The starting design was a 68-residue minibinder, modeled against an ArsR family transcriptional regulator.

Target sequence: MVSRIKVVNDPGELVSIFHAADSEVKRKLLLDLSTGWITLPVIEQKYGKEGRRALLYLDKIKMIETQWITGQNGPEKAYHTYYTNVQINIMGSLSELADIIYAATLSDEQLSEYEDKIKAMMKNGEGVFLGDVSDSLGISQTLIRGIVKRSSILEIRGYKIELVSGAE

Starting binder sequence: SIKKLPKYLFKLMPQFPADIPEEANELLSEIMDIAEEVDDDDDVDPELQEAINKFFNVMVKYLMKLNQ

Backbone model:
Amino acid sequence: MVSRIKVVNDPGELVSIFHAADSEVKRKLLLDLSTGWITLPVIEQKYGKEGRRALLYLDKIKMIETQWITGQNGPEKAYHTYYTNVQINIMGSLSELADIIYAATLSDEQLSEYEDKIKAMMKNGEGVFLGDVSDSLGISQTLIRGIVKRSSILEIRGYKIELVSGAE
Amino acid sequence: SIKKLPKYLFKLMPQFPADIPEEANELLSEIMDIAEEVDDDDDVDPELQEAINKFFNVMVKYLMKLNQ
Repeated sequence: MVSRIKVVNDPGELVSIFHAADSEVKRKLLLDLSTGWITLPVIEQKYGKEGRRALLYLDKIKMIETQWITGQNGPEKAYHTYYTNVQINIMGSLSELADIIYAATLSDEQLSEYEDKIKAMMKNGEGVFLGDVSDSLGISQTLIRGIVKRSSILEIRGYKIELVSGAE
Repeated sequence: SIKKLPKYLFKLMPQFPADIPEEANELLSEIMDIAEEVDDDDDVDPELQEAINKFFNVMVKYLMKLNQ
């Protein structure tokens, strides 16, 4: 197998990496995906709804690849981890790193509250500027980046926060 | 403030298995010791930065047992 190394030099990506592995189900799913190609029905049978959500998050953060395999009822999509290694090399402001790590400590309930507030600012489903969210919520743009990196339904594109495609 | 960094790292740890590698515990202790000595106004400290990166690399390797 070809070695594929993800180098993490952005603190926001660090939040995503830890969130991808912050439960037993997520860690077990990552191991399964690293050892073989598996389909969504197998993941759901083994891990239920939590497994499906974990897979979707891994897809959001580009940690998985897909291929078509032969199934009983025609082609099926199978999933596998894309990277073989992750290396952390964060440089820069330690106070910004602290703010990002704080976002990683939020409970699921706290995260959901931030998500709801940000979604409420999206007129007609349009993206919202990071600065406007920062001003409205009274929190730093760094903390907002951490929240969005942890979220399964939000993403940053340029200077805007948008809904992940297909999220409601 | 960088003095909150060890506090946040400790708050993060309960999300992970209790049996983390001993090296990670040693690095976390080192981070606490270094951060105690750093001026609250300093935003860059090479020794602290290095310890934090080592800690994260140990933790990521442990948590994400990707095929090696």

The binder's first helix lay along the target helix running from Leu94 to Thr105. Its third helix followed the target strand around Val86 and Ile88, with binder Phe56 reaching among target Leu14, Phe18, Ile88, Leu97 and Ile101. From a loop, binder Asp43 hydrogen-bonded to target Ser93, Ser95 and the adjacent backbone.

All structures and outcomes here are computed predictions, not laboratory measurements. Each step made replacements in the current lead, the best binder up to that point.

## Step 1: L5W/D45V

Binder Leu5 rested on target Ala98, and binder Asp45 grazed target Leu94. The predicted consequence of L5W/D45V was weakened binding, so the starting design stayed. The tryptophan hydrogen-bonded to the target's Leu94 backbone and met Leu97, Ala98 and Ile101, while the valine settled on Leu94. Binder Ile2, Tyr8 and Leu9 lost contacts, suggesting that the large ring displaced its own helix.

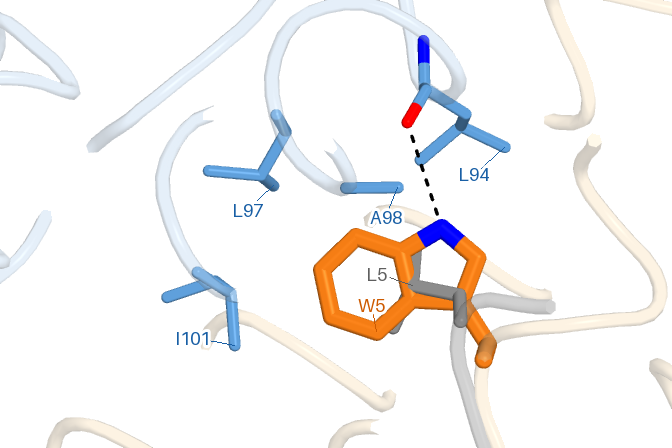
L5W, with the old side chain in gray, the new one in orange, and target Leu94, Leu97, Ala98 and Ile101 in blue. Throughout, dashed lines are the polar contacts of just the one model drawn; only those that persist from model to model count as bonds in the text.

## Step 2: F16E/N57L

Binder Phe16 touched target Phe18 and Asp22, while binder Asn57 lay against target Ile88 and hydrogen-bonded to its backbone. With F16E/N57L, predicted binding went up, and this became the current lead. The glutamate formed a salt bridge with target Arg27, though close to the like-charged target Glu24, and the leucine covered target Val86 and Ile88. The charge pairing, the nonpolar match to the strand, or both may have helped.

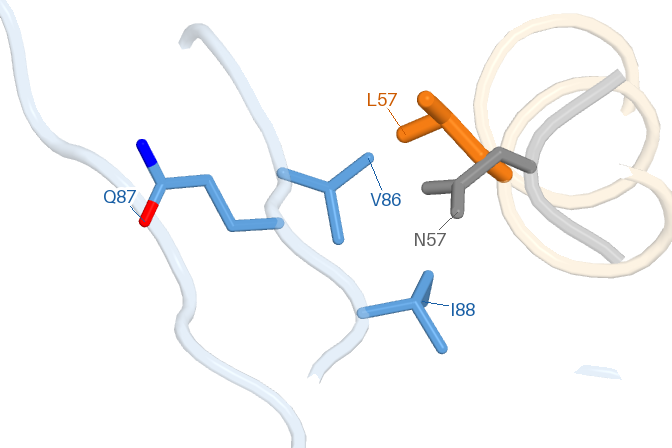
N57L beside target Val86, Gln87 and Ile88.

## Step 3: K11H/M59I

Binder Lys11 contacted target Thr105, and binder Met59 contacted target Phe18. When modeled, K11H/M59I appeared to impair binding severely. The variant could not be placed reliably, so contacts offer no explanation. Both replacements exchanged a long, flexible side chain for a stiffer one, which may have fitted poorly.

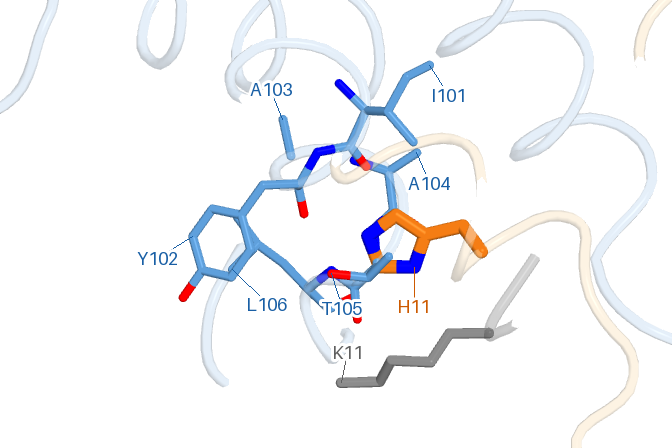
K11H overlaid on the earlier pose, near target Ala104 and Thr105.

## Step 4: I2V/L66F

Binder Ile2 sat on target Leu94, and binder Leu66 on target Thr84, Asn85 and Val86. The computed consequence of I2V/L66F was greatly weakened binding. No dependable arrangement emerged, leaving it unclear whether the shorter valine or the bulkier phenylalanine was responsible.

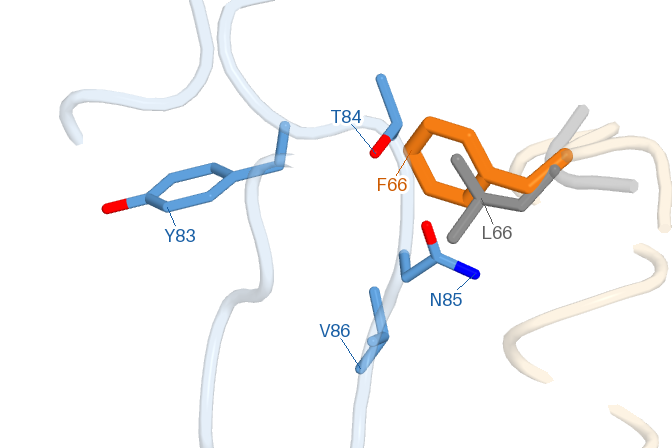
L66F with target Tyr83, Thr84, Asn85 and Val86.

## Step 5: L5T/E16Q

Binder Leu5 nestled among target Leu94, Leu97 and Ala98, and binder Glu16 paired with target Arg27. With L5T/E16Q, expected binding fell sharply, and the binder's position became uncertain. Threonine brings a hydroxyl to a nonpolar patch and glutamine cannot form a salt bridge, so either could have contributed.

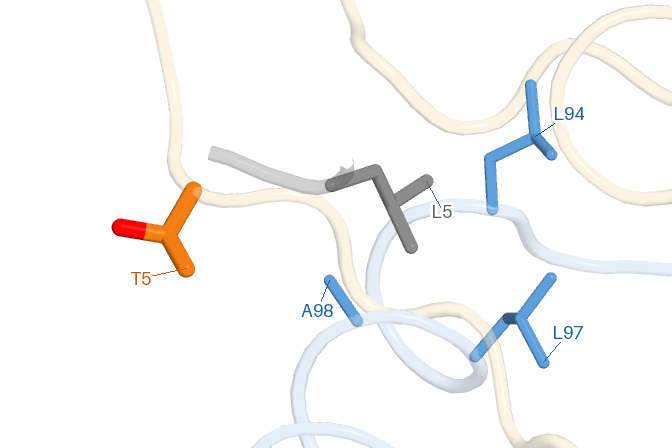
L5T superimposed on the earlier pose, with target Leu94, Leu97 and Ala98.

## Step 6: L5R/F56W

Binder Leu5 and Phe56 both touched target Leu97, with the phenylalanine also reaching target Leu14, Phe18, Ile88, Ile90 and Ile101. In the model, L5R/F56W appeared to impair binding greatly. There was no trustworthy complex to inspect, but a charge on a greasy surface and a larger ring in a close-fitting pocket are both plausible costs.

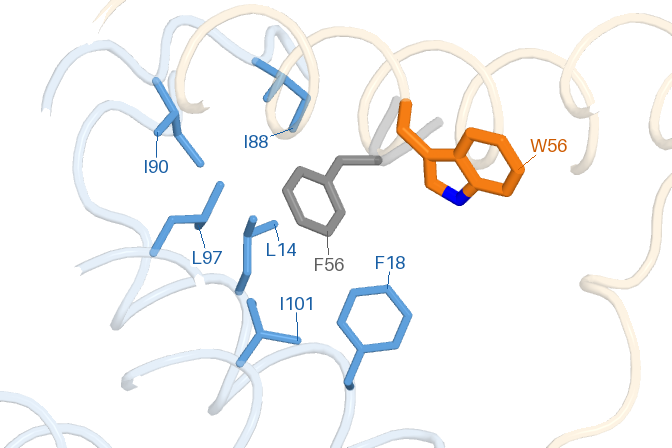
F56W laid over the earlier pose, among target Leu14, Phe18, Ile88 and Ile101.

## Step 7: L12V/D43L

Binder Leu12 touched target Phe18, Ile101 and Ala104, while binder Asp43 hydrogen-bonded along target Ser93 to Ser95. L12V/D43L resulted in much weaker predicted binding, with no settled placement. Aspartate suits the exposed backbone amides at the start of a helix, and a leucine side chain cannot accept their hydrogen bonds. The valine may also have been too short.

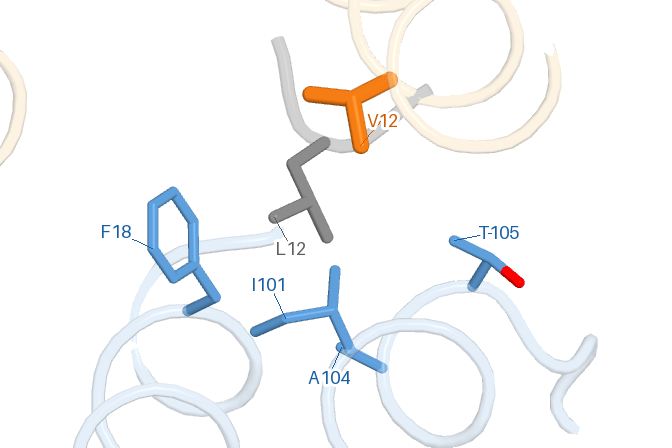
L12V on the earlier pose, facing target Phe18, Ile101 and Ala104.

## Step 8: E16W/V60F

Binder Glu16 paired with target Arg27, and binder Val60 touched target Ile17 and Val86. Computed binding went down steeply with E16W/V60F. Both new rings reached target Phe18, and the phenylalanine also met target Leu14, Ile17 and Ile88. However, the salt bridge was gone and binder Phe56 lost target Ile90, so the added bulk may have disturbed existing packing.

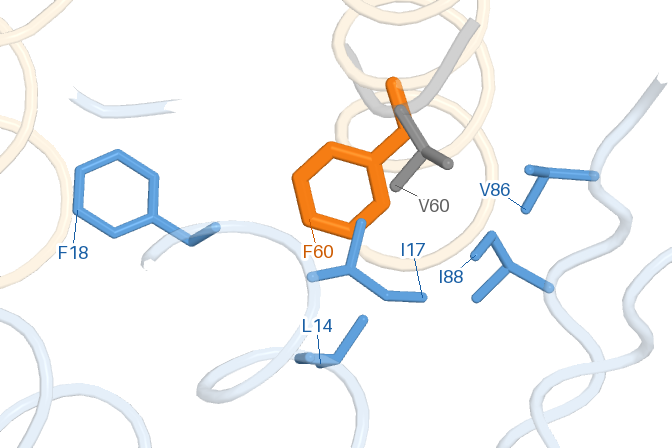
V60F among target Leu14, Ile17, Phe18 and Ile88.

## Step 9: E16L/L66F

Binder Glu16 held its salt bridge to target Arg27, and binder Leu66 lay along target Thr84 to Val86. As modeled, E16L/L66F appeared to impair binding. The phenylalanine kept the old contacts and added target Tyr83, but the new leucine only brushed target Phe18, and binder Leu12 lost target Ile101. The extra aromatic contact apparently did not offset the losses.

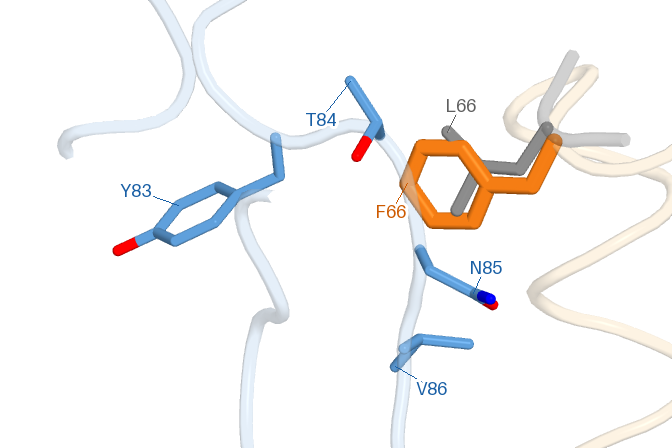
L66F alongside target Tyr83 through Val86.

## Step 10: N53L/L57M

Binder Asn53 touched target Ile88 and hydrogen-bonded to the target's Ile90 backbone, while binder Leu57 covered target Val86 and Ile88. The predicted consequence of N53L/L57M was far weaker binding, without a well-defined complex. Losing the asparagine's amide may have left a target backbone group without a partner, though the methionine could also have mattered.

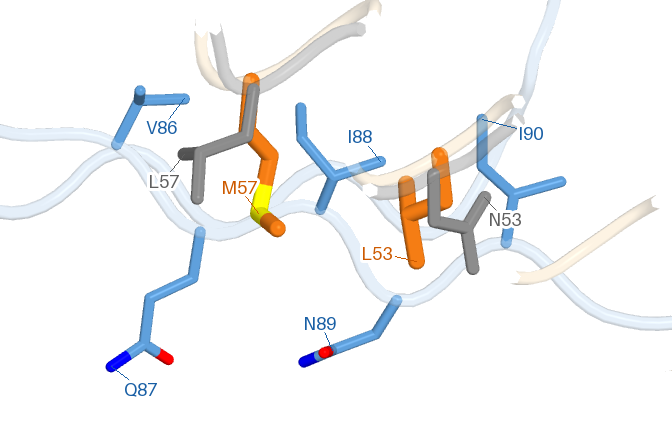
N53L/L57M overlaid on the earlier pose, along target Val86 to Ile90.

## Step 11: L5Y/N53Y

Binder Leu5 contacted target Leu94, Leu97 and Ala98, and binder Asn53 bonded to the backbone of target Ile90. With L5Y/N53Y, modeled binding dropped heavily. The binder's placement was unreliable, so crowding by the two large rings is only a possible reason.

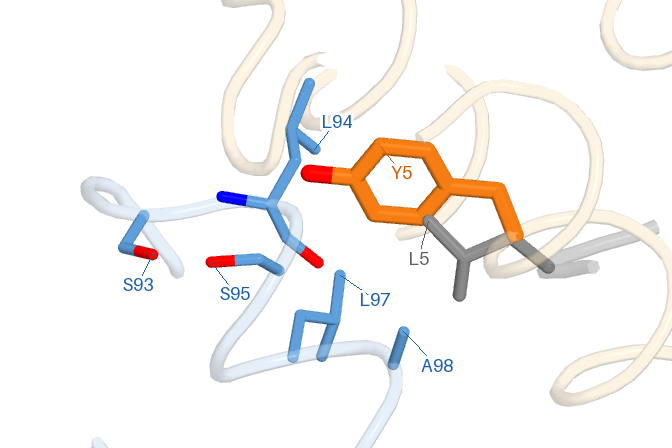
L5Y set on the earlier pose, near target Leu94, Leu97 and Ala98.

## Step 12: E16D/L57F

Binder Glu16 paired with target Arg27, and binder Leu57 spanned target Val86 and Ile88. In the model, E16D/L57F appeared to leave binding about the same, and the current lead was kept. The aspartate made no lasting contact, and the phenylalanine touched target Val86. Binder Asp19 took over the salt bridge to target Arg27, which may have compensated.

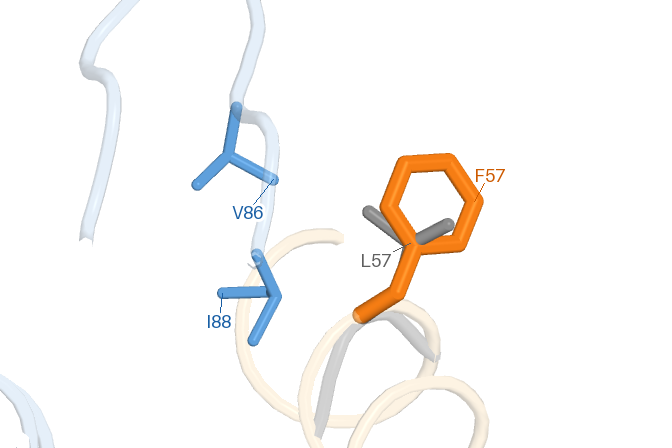
L57F beside target Val86 and Ile88.

## Step 13: Y8W/L66M

Binder Tyr8 lay across target Ala98, Tyr102 and Thr105, and binder Leu66 across target Thr84 to Val86. The expected consequence of Y8W/L66M was greatly weakened binding. No reliable contacts were available to explain it. Both replacements broadly conserved chemistry, hinting that shape mattered at one site or both.

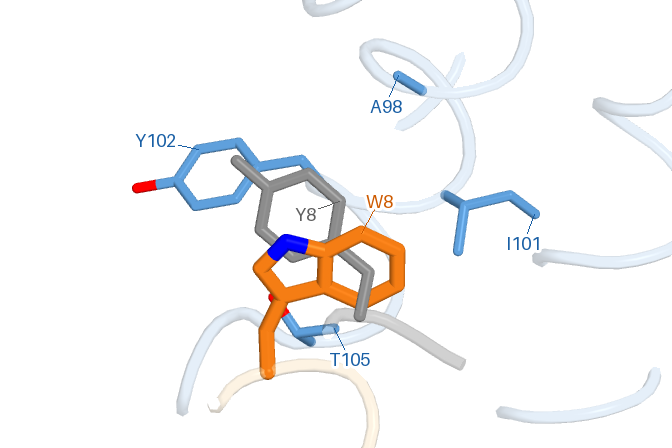
Y8W superimposed on the earlier pose, with target Ala98, Tyr102 and Thr105.

## Step 14: Q49V/Y62K

Binder Gln49 touched target Ile90 and Met91 and hydrogen-bonded to the former's backbone, whereas binder Tyr62 had no persistent target contact. Predicted binding fell a long way with Q49V/Y62K, and the complex was poorly defined. Valine is short and a weak helix former, and removing the tyrosine might have affected the binder's own fold.

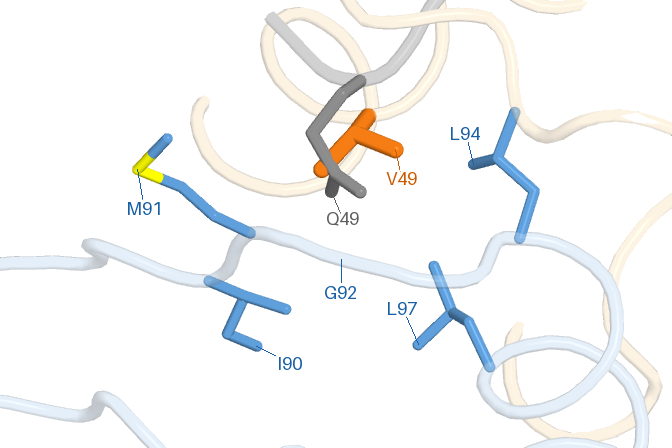
Q49V on the earlier pose, near target Ile90, Met91 and Leu94.

## Step 15: I2H/L9F

Binder Ile2 leaned on target Leu94, while binder Leu9 only skimmed target Ile101. When modeled, I2H/L9F appeared to impair binding severely, leaving no credible placement. A more polar histidine or a bulkier phenylalanine could have unseated the binder's first helix.

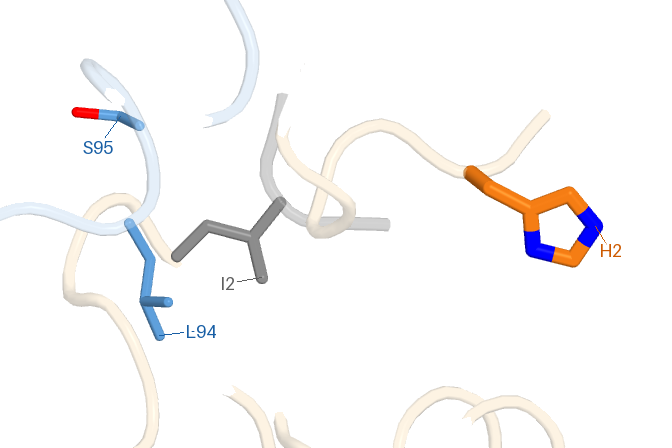
I2H laid over the earlier pose, beside target Leu94 and Ser95.

## Step 16: Q49L/M64W

Binder Gln49 engaged target Ile90 and Met91, and binder Met64 touched target Ile17, Leu30 and Met63. The predicted consequence of Q49L/M64W was strengthened binding, making this the current lead. The leucine gave up the backbone hydrogen bond but kept its neighbors and added target Leu94. The tryptophan retained the methionine's partners, added target Ala20 and Leu58, and hydrogen-bonded to the target's Ile17 backbone. Fuller nonpolar packing probably helped, although neither replacement was tested alone.

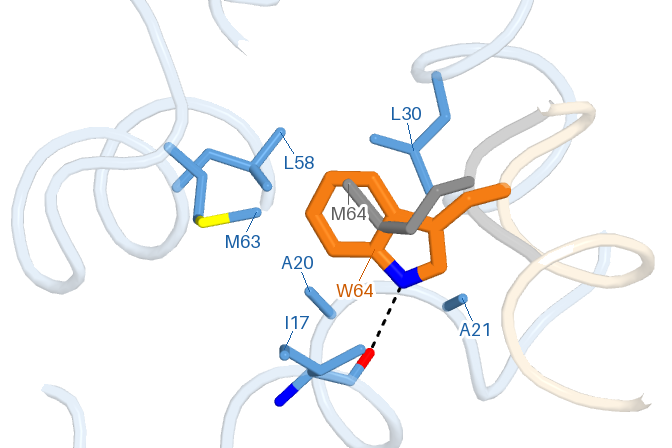
M64W among target Ile17, Ala20, Leu30, Leu58 and Met63.

## Step 17: N53E/L63D

Binder Asn53 touched target Asn89 and Ile90, bonding to the latter's backbone, and binder Leu63 rested on target Phe18. With N53E/L63D, computed binding went down sharply, and no firm arrangement emerged. Burying carboxylates without positive partners is costly and may explain the loss.

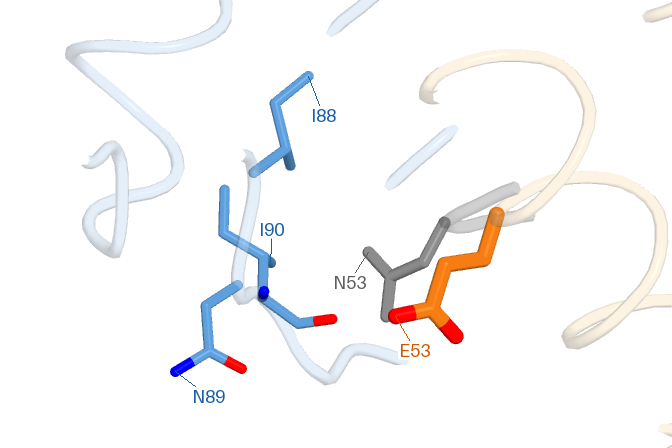
N53E with target Ile88, Asn89 and Ile90.

## Step 18: N53V/W64I

Binder Asn53 bonded to the target backbone at Ile90, and binder Trp64 did so at Ile17 while filling the neighboring pocket. As modeled, N53V/W64I appeared to impair binding greatly. The geometry was uncertain, but neither new side chain can hydrogen-bond, and isoleucine would probably underfill the pocket.

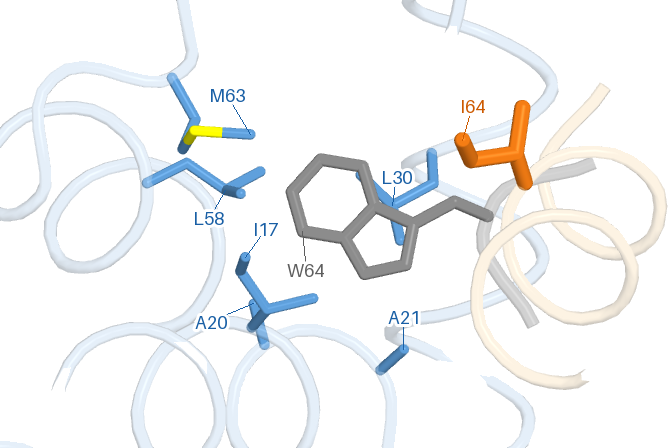
W64I overlaid on the earlier pose, with target Ile17, Leu30, Leu58 and Met63.

## Step 19: P14Q/V60Y

Binder Pro14 touched target Arg27, and binder Val60 sat among target Ile17, Phe18, Val86 and Ile88. P14Q/V60Y led to much weaker predicted binding. The glutamine found no stable partner, and the tyrosine kept only target Ile17 and Val86. Binder Phe56, Leu57 and Lys65 also lost contacts, suggesting that the ring pushed the third helix out of place.

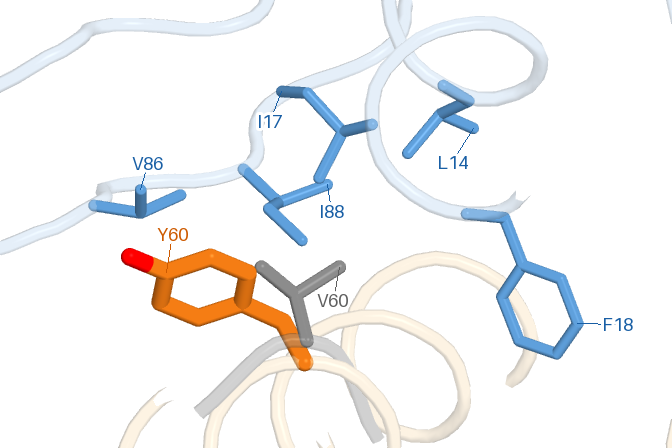
V60Y among target Ile17, Phe18, Val86 and Ile88.

## The resulting design

The best design overall came from step 16. It carried F16E/Q49L/N57L/M64W, had a confidently modeled interface, and was predicted to bind better than the start.

Final binder sequence: SIKKLPKYLFKLMPQEPADIPEEANELLSEIMDIAEEVDDDDDVDPELLEAINKFFLVMVKYLWKLNQ

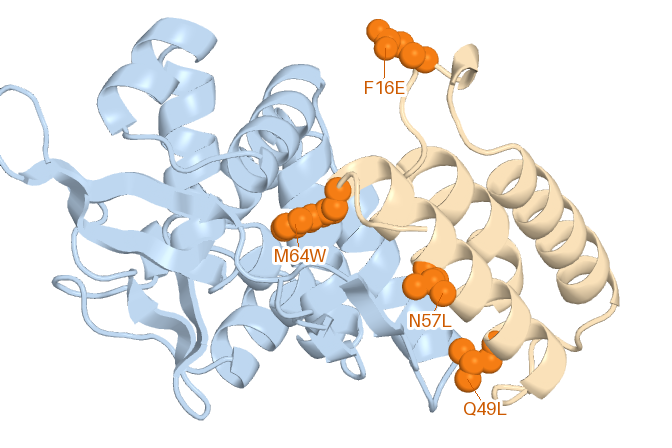
The whole final complex, with the target in pale blue, the binder in pale orange, and side chains that differ from the start as orange spheres.

The predictions favored a closely fitted nonpolar face on the binder's third helix. Phe56 lay at its center, flanked by Leu49, Leu57 and a small Val60. Binder position 64 had room for tryptophan, which combined packing with a hydrogen bond to the target backbone. On the binder's first helix, the favored set remained Ile2, Leu5, Tyr8, Lys11 and Leu12, facing the target from Leu94 to Thr105.

They also favored keeping binder Asp43 and Asn53, whose polar side chains met the target backbone. An acidic residue near target Arg27 may help, but this is less certain: in the final model, binder Glu16 remained near target Glu24 without showing its salt bridge.

Because replacements came in pairs, the cautions are inferences. The predictions argued against aromatic rings at binder positions 5 and 60, polar or charged groups at 5 and 63, and losing the hydrogen bonds at 43 and 53. Added bulk was favored only where the target appeared to have room for it.